A tyrosine on one strand of the target, a DUF4348 domain-containing protein from Aquimarina, lay against two helices and a loop of a 71-residue minibinder. All structures and binding outcomes described here were computed by a predictive model, not measured.

Target sequence: MKIKKITTIFLLVTILYSCVKLKKEDQSSLVENGIEKTWEIFLTIVQEKDKAAFKEVSSKTIRCYLCLENTLAEQKELDAKRESDPDWYNQLYDKDIYIPIDRFINEDFDLIFNPEFVSILKEKKTIFYKNDNEEVELYEVLVTTTEPSAEHEGGQHSFQFIKKKGEWKLREIGTIP

Starting binder sequence: MAREIWRKLQFFDLAEEVLEASKDMSDEEAKELARKIAEEKLAEMGITDKELIEHVVPTLIYILMEKRAQQ

Modelled complex:
């Protein structure tokens, strides 16, 4: 009787230790996780507004067109640029939409990952599309953020992750269309 | 890239094609036609990714059924 109780307690402690270790390894093993687990961890990071963790799971530069149009003022600036700068297309798509990670965290993170949007990301249909045409391992995580109807083809937000040195890193945030 | 795949699919154009071809069909026959046409379109595009197929086909069927109900 007492030997069985000791064995049971030892087994339960071992099980609990394994659960705690798995949880910690999951947080630190983004380097070795598949895309679905990476996405789960990413959603937790943005839900908790953990900007330090967000930086660690992101590339040094994020390609993000929508970062330049978060506000009405920004949208007006883009429109004015299109009207007045004959080189606006090249400047925009070759340079301006490439956002350094520290700027993203300071200026764009809270506007994009607001609570309503994060709730949508967690609730809506999500597709993990692997792009086989790249020299780098790449996934597009596609979240259906606008539902299809008779009047709308639907719309998606795209989160592009690249695998470098065994780590999945966010490289791009975009929309489709 | 997924954006280009979506652009080439043209869900409304594809739904209108199926709507016309299915006008004398039951809803179940129309859904099966939609599945076949969507899978053929994806195959023409070289798309074999199962998650994309399992998204595209139900999406087309949903749009088609909404349009059929409006007639």
């Amino acid at each position: 009787m007492k030997i069985k109780k000791i064995t049971t307690i030892f087994l339960l402690v071992t099980i609990l230790y394994s659960c705690v270790k798995l949880k910690k390894e999951d947080q630190s093993s983004l380097v070795e996780n598949g895309i679905e687990k990476t996405w789960e961890i990413f959603l937790t990071i943005v839900q908790e507004k953990d900007k330090a963790a967000f930086k660690e799971v992101s590339s040094k530069t994020i390609r993000c067109y929508l970062c330049l149009e978060n506000t009405l003022a920004e949208q007006k600036e883009l429109d004015a640029k299109r009207e007045s700068d004959p080189d606006w297309y090249n400047q925009l798509y070759d340079k301006d939409i490439y956002i350094p990670i520290d700027r993203f965290i300071n200026e764009d993170f809270d506007l994009i990952f607001n609570p309503e949007f994060v709730s949508i990301l967690k609730e809506k249909k999500t597709i993990f599309y692997k792009n086989d045409n790249e020299e780098v391992e790449l996934y597009e995580v596609l979240v259906t953020t606008t539902e299809p109807s008779a009047e709308h083809e639907g719309g998606q937000h795209s989160f592009q992750f690249i695998k470098k040195k065994g780590e999945w890193k966010l490289r791009e945030i975009g929309t489709i269309p | 890239m997924a954006r280009e795949i979506w652009r080439k699919l043209q869900f409304f154009d594809l739904a209108e094609e199926v709507l016309e071809a299915s006008k004398d069909m039951s809803d179940e026959e129309a859904k099966e036609l939609a599945r076949k046409i969507a899978e053929e379109k994806l195959a023409e595009m070289g798309i074999t990714d199962k998650e994309l197929i399992e998204h595209v086909v139900p999406t087309l069927i949903y749009i088609l059924m909404e349009k059929r109900a409006q007639q």

That tyrosine was Tyr129, and the site spread across neighboring strands to a loop running from Pro148 to Glu153. Below, residues numbered above 100 belong to the target and all others to the binder. Each design was compared with the parent sequence, meaning the best one so far.

The first design had tyrosine in place of Arg3, leucine in place of Trp6, arginine in place of Phe12 and isoleucine in place of Glu66. Arg3 and Trp6 had touched Ile176, and the other two the target loop. The set appeared severely detrimental to predicted binding. No reliable complex emerged, and no single swap could be blamed.

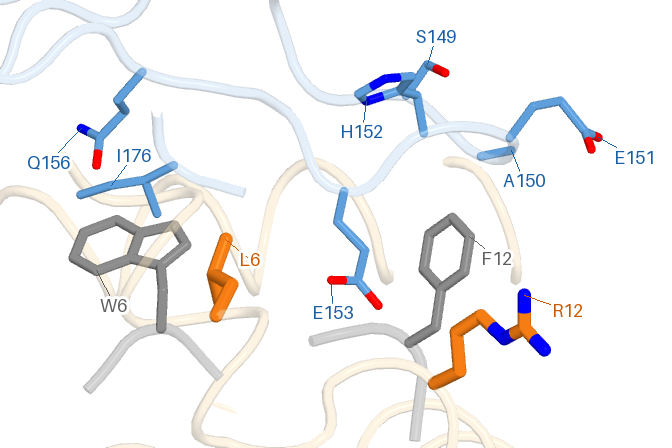
Arginine in place of Phe12 and leucine in place of Trp6, overlaid on the parent pose near Glu153 and Ile176, with old side chains gray, new ones orange and target residues blue. Throughout, dashed lines are the polar contacts of just the one model drawn; the text follows the consensus of the predictions, so the two can differ.

Next came glutamate in place of Pro58, a helix 4 residue with no lasting target contact. The computed verdict was strongly favorable, and this became the parent sequence. Glu58 formed a salt bridge with Lys125. Either that pairing or the removal of a helix-disrupting proline could have accounted for the gain.

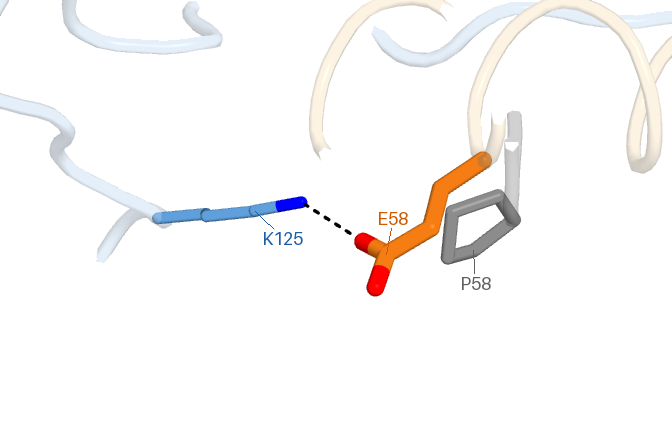
Glutamate in place of Pro58, beside Lys125.

Arginine in place of Glu51 changed a helix 4 residue that had touched Ile127 and hydrogen-bonded to the Phe128 backbone. Applied to the parent sequence, it strongly disfavored modelled binding. The binder found no dependable placement, perhaps because arginine cannot accept a hydrogen bond as a carboxylate does.

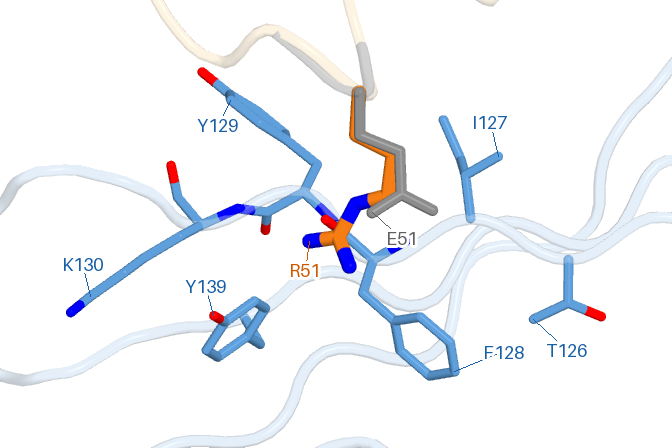
Arginine in place of Glu51, overlaid on the parent pose near Ile127 and Phe128.

Another design combined arginine in place of Ile5, phenylalanine in place of Asp49, glutamate in place of Leu52 and asparagine in place of Gln70. The first three positions had surrounded Tyr129, while Gln70 had hydrogen-bonded to Glu151. The swaps appeared highly detrimental in the prediction, which gave no trustworthy pose. Charges replacing hydrophobic contacts on the ring were a plausible cause.

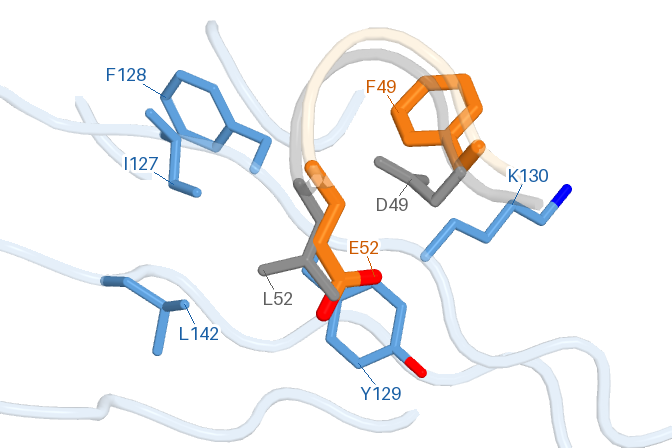
Glutamate in place of Leu52 and phenylalanine in place of Asp49, overlaid on the parent pose around Tyr129.

Threonine in place of Ala2 came with phenylalanine in place of Glu51, glutamine in place of Glu66 and methionine in place of Lys67. Ala2 had nestled against Tyr129 and Leu142, Glu51 had bonded to Phe128, and the others had touched Ala150. The predicted verdict was very unfavorable, with no settled binding mode. Losing Glu51 may have sufficed, though crowding at position 2 was also possible.

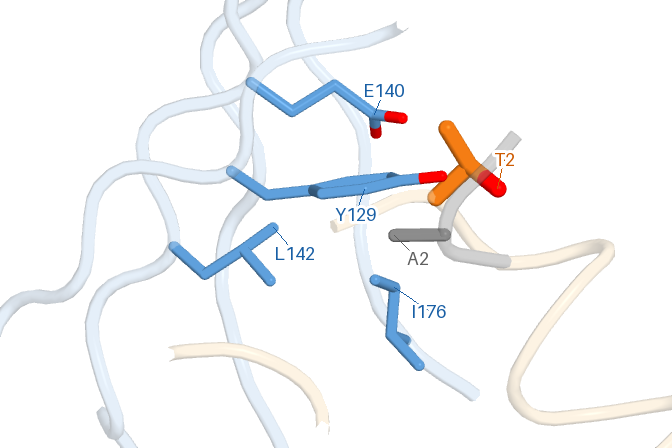
Threonine in place of Ala2, overlaid on the parent pose near Tyr129, Glu140 and Leu142.

The next design carried glutamine in place of Arg3, methionine in place of Trp6, tyrosine in place of Phe12 and tyrosine in place of Glu51. The old residues had contacted Thr175, Gln156, the target loop and Phe128, respectively. Together the swaps heavily disfavored predicted binding and left the pose uncertain. Glu51 was again one suspect among several.

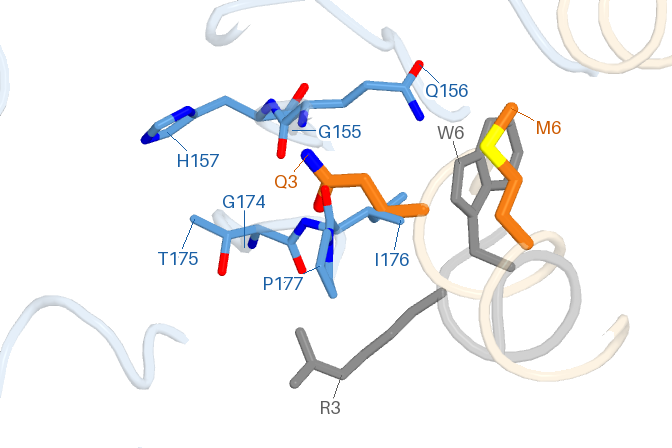
Glutamine in place of Arg3 and methionine in place of Trp6, overlaid on the parent pose near Gln156, Thr175 and Ile176.

Isoleucine in place of Glu51 and alanine in place of Leu52 altered neighbors that had met Phe128 and Tyr129. The pair appeared very detrimental to computed binding. No credible complex formed, possibly because both a hydrogen bond and nonpolar surface had been removed.

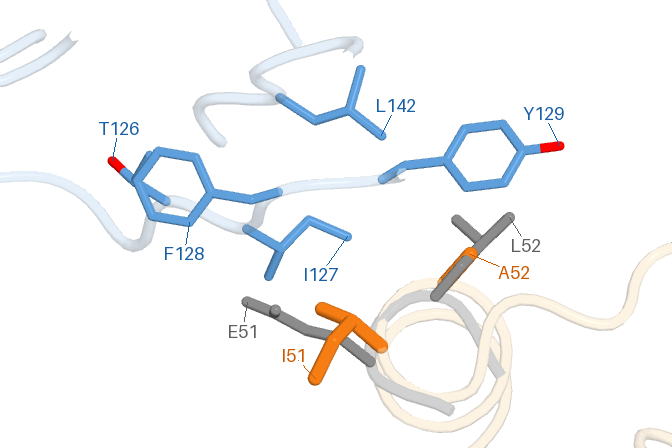
Isoleucine in place of Glu51 and alanine in place of Leu52, overlaid on the parent pose near Phe128 and Tyr129.

Glutamine in place of Glu58 and serine in place of Glu66 changed the partner of Lys125 and a residue resting on Ser149 and Ala150. The modelled verdict was neutral, and the parent sequence stayed. Ser66 still touched Ala150, but the salt bridge was gone, suggesting that the earlier gain owed more to removing proline than to adding charge.

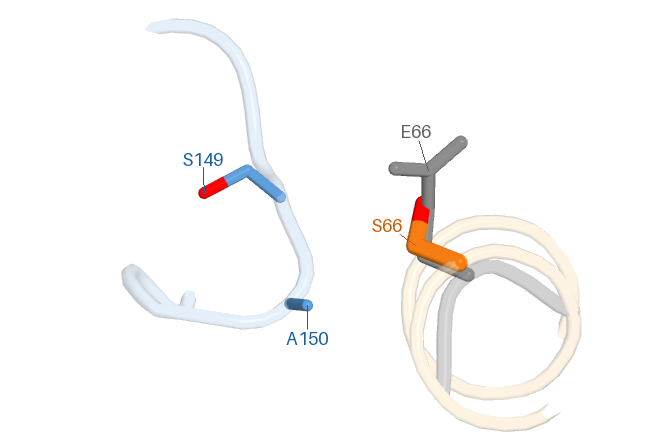
Serine in place of Glu66, beside Ser149 and Ala150.

Isoleucine in place of Glu51, the partner of the Phe128 backbone, was then tried alone. It sharply disfavored predicted binding, leaving no reliable pose even with Leu52 intact. Since nonpolar and positive replacements fared alike, glutamate's hydrogen bond probably anchored the binder to this strand.

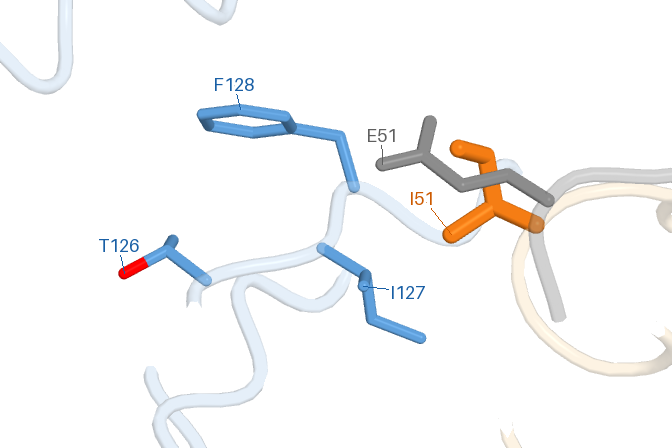
Isoleucine in place of Glu51, overlaid on the parent pose near Thr126, Ile127 and Phe128.

Threonine in place of Tyr62 and alanine in place of Glu66 shortened two helix 4 side chains facing Pro148 through Ala150. The pair appeared beneficial to modelled binding and was carried forward. Thr62 still met Pro148, and Ala66 met Ala150. No added contact explained the gain, although alanine may have steadied the helix.

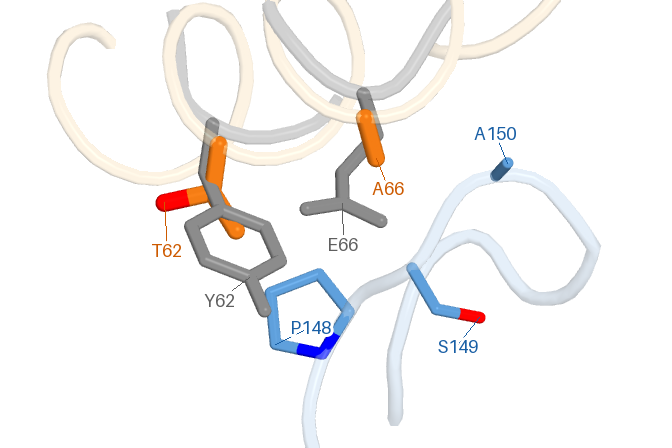
Alanine in place of Glu66 and threonine in place of Tyr62, beside Pro148, Ser149 and Ala150.

Aspartate in place of His55 altered a helix 4 residue that had touched Ile127 and hydrogen-bonded to Lys125 and Gln156. The predicted verdict was neutral, and the swap was not kept. Asp55 retained all three partners, now forming a salt bridge with Lys125, so one polar arrangement apparently substituted for another.

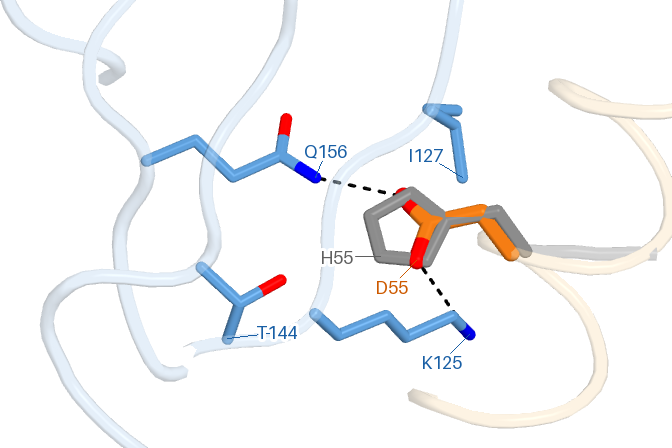
Aspartate in place of His55, among Lys125, Ile127 and Gln156.

A further design had leucine in place of Phe11, valine in place of Phe12, phenylalanine in place of Leu52 and aspartate in place of Glu58. The two helix 2 rings had lain on the target loop, Leu52 on Tyr129 and Glu58 against Lys125. The combination favored computed binding and became the parent sequence. Leu11 only grazed Glu153, Val12 stayed on the loop, and Asp58 kept the salt bridge. Phe52 reached both Tyr129 and Leu142, a possible source of the gain, though no swap was isolated.

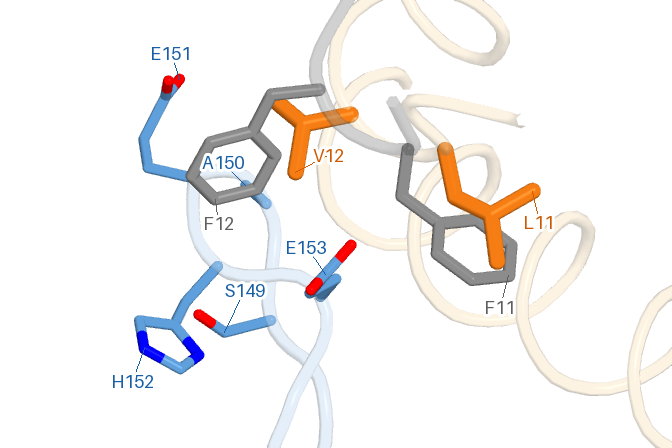
Valine in place of Phe12 and leucine in place of Phe11, along Ser149 to Glu153.

Aspartate in place of Arg3 accompanied methionine in place of Ile63. Arg3 had bonded to the Thr175 backbone, and Ile63 had touched Pro148, Ala150 and Glu153. The pair appeared inconsequential for predicted binding and was set aside. Asp3 lost the bond but still touched Ile176, while Met63 met His152 and Glu153 as Val12 lost its hold there. The arginine's bond therefore seemed dispensable.

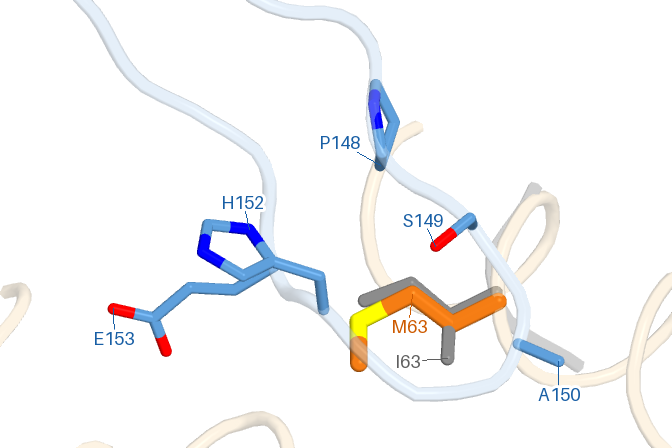
Methionine in place of Ile63, near Pro148, His152 and Glu153.

Tryptophan in place of Lys67 changed a helix 4 residue that had contacted Ala150 and formed a salt bridge with Glu151. The computed verdict was unfavorable. Trp67 kept the Ala150 contacts but not the bridge, and Trp6 and Val12 lost loop contacts. Lost charge, added bulk or both probably contributed.

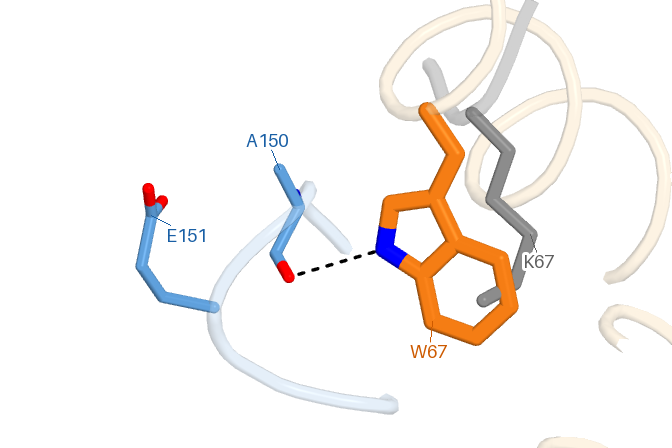
Tryptophan in place of Lys67, beside Ala150 and Glu151.

Asparagine in place of Phe52 replaced the ring spanning Tyr129 and Leu142. Applied to the parent sequence, it disfavored predicted binding. Asn52 reached only Tyr129, suggesting that this hydrophobic patch preferred a larger, nonpolar partner.

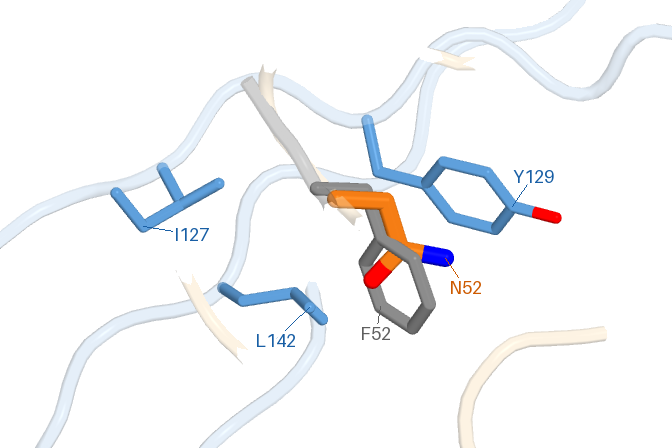
Asparagine in place of Phe52, near Tyr129 and Leu142.

Then came serine in place of Met1, lysine in place of Ala21, leucine in place of Ala38 and glutamate in place of Asp58. Met1 had touched Glu140 and Gln160, Asp58 had paired with Lys125, and neither alanine had a regular target partner. The set appeared inconsequential for modelled binding and was not retained. Ser1 merely brushed Asn131 and Glu140, and Glu58 kept the bridge, implying tolerance at the terminus and for either acid.

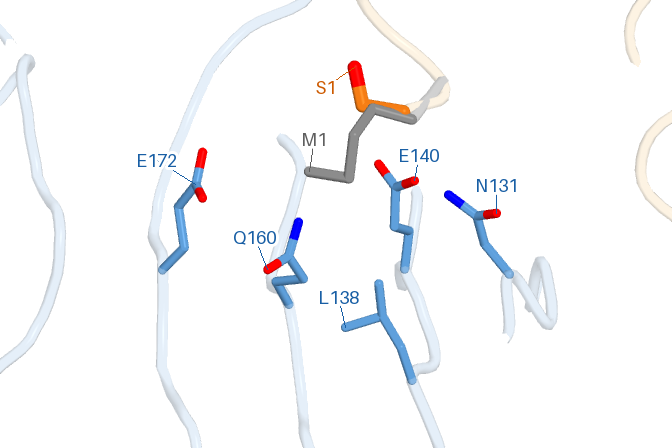
Serine in place of Met1, near Asn131, Glu140 and Gln160.

Asparagine in place of His55 and tyrosine in place of Thr62 revisited the partner of Lys125 and Gln156 and a neighbor of Pro148. The predicted verdict was neutral, leaving the parent sequence unchanged. Both new residues preserved those contacts. Tyrosine's uneventful return hinted that the earlier paired gain had come from Ala66, without proving it.

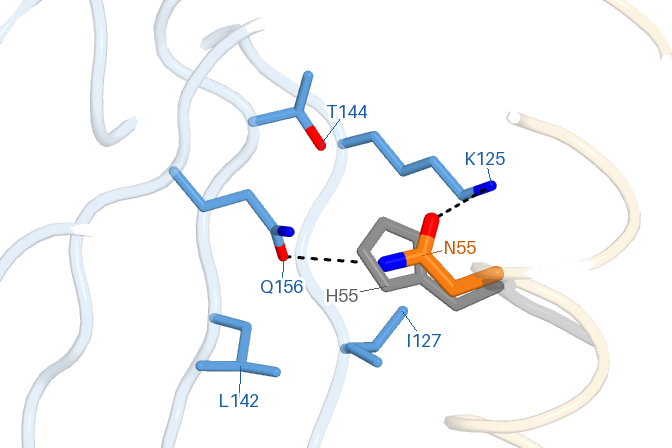
Asparagine in place of His55, among Lys125, Ile127 and Gln156.

Glutamate in place of Ala2 was combined with threonine in place of Ile5, serine in place of Asp58 and serine in place of Ala66. Ala2 and Ile5 had touched Tyr129, and the others Lys125 and Ala150, respectively. The swaps strongly disfavored computed binding. Both serines kept their partners, but Glu2 sat near the like-charged Glu140, Thr5 left Tyr129, and Glu51 lost its bond to Phe128. Repulsion and poorer packing along helix 1 were the likeliest causes.

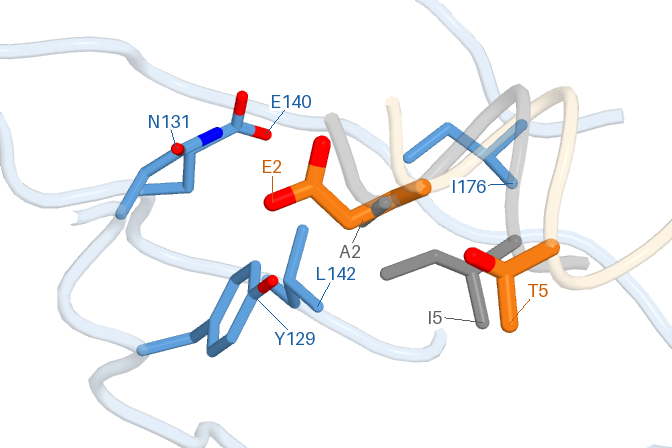
Glutamate in place of Ala2 and threonine in place of Ile5, near Tyr129, Glu140 and Leu142.

The best design overall carried Leu11, Val12, Phe52, Asp58, Thr62 and Ala66. It was predicted to bind far better than the start, with a confidently modelled interface.

Final binder sequence: MAREIWRKLQLVDLAEEVLEASKDMSDEEAKELARKIAEEKLAEMGITDKEFIEHVVDTLITILMAKRAQQ

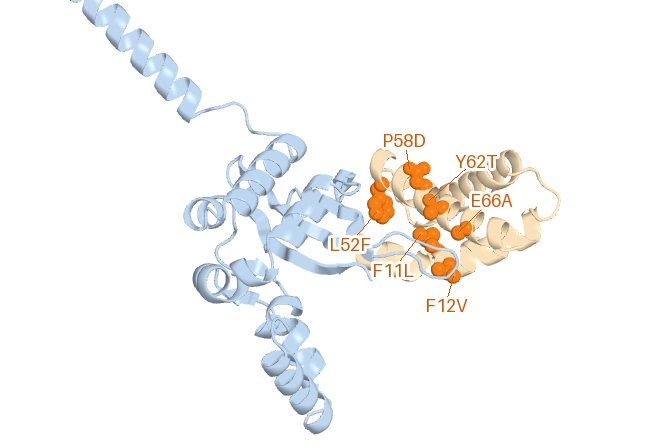
The final complex, with the target pale blue, the binder pale orange and side chains that differ from the start as orange spheres.

The predictions favored a binder anchored on the strand bearing Tyr129, with glutamate at position 51 bonding to the Phe128 backbone and a large hydrophobic residue at 52 covering Tyr129 and Leu142. Combined swaps gave less direct support for a small residue at 2, a nonpolar one at 5 and tryptophan at 6. Along helix 4, the predictions accepted several hydrogen-bonding residues at 55 and an acid or glutamine at 58, and favored lysine at 67 opposite Glu151 and, tentatively, alanine at 66. They argued against replacing Glu51, placing proline at 58 or tryptophan at 67, making the hydrophobic contacts around Tyr129 polar, and probably setting an acid beside Glu140.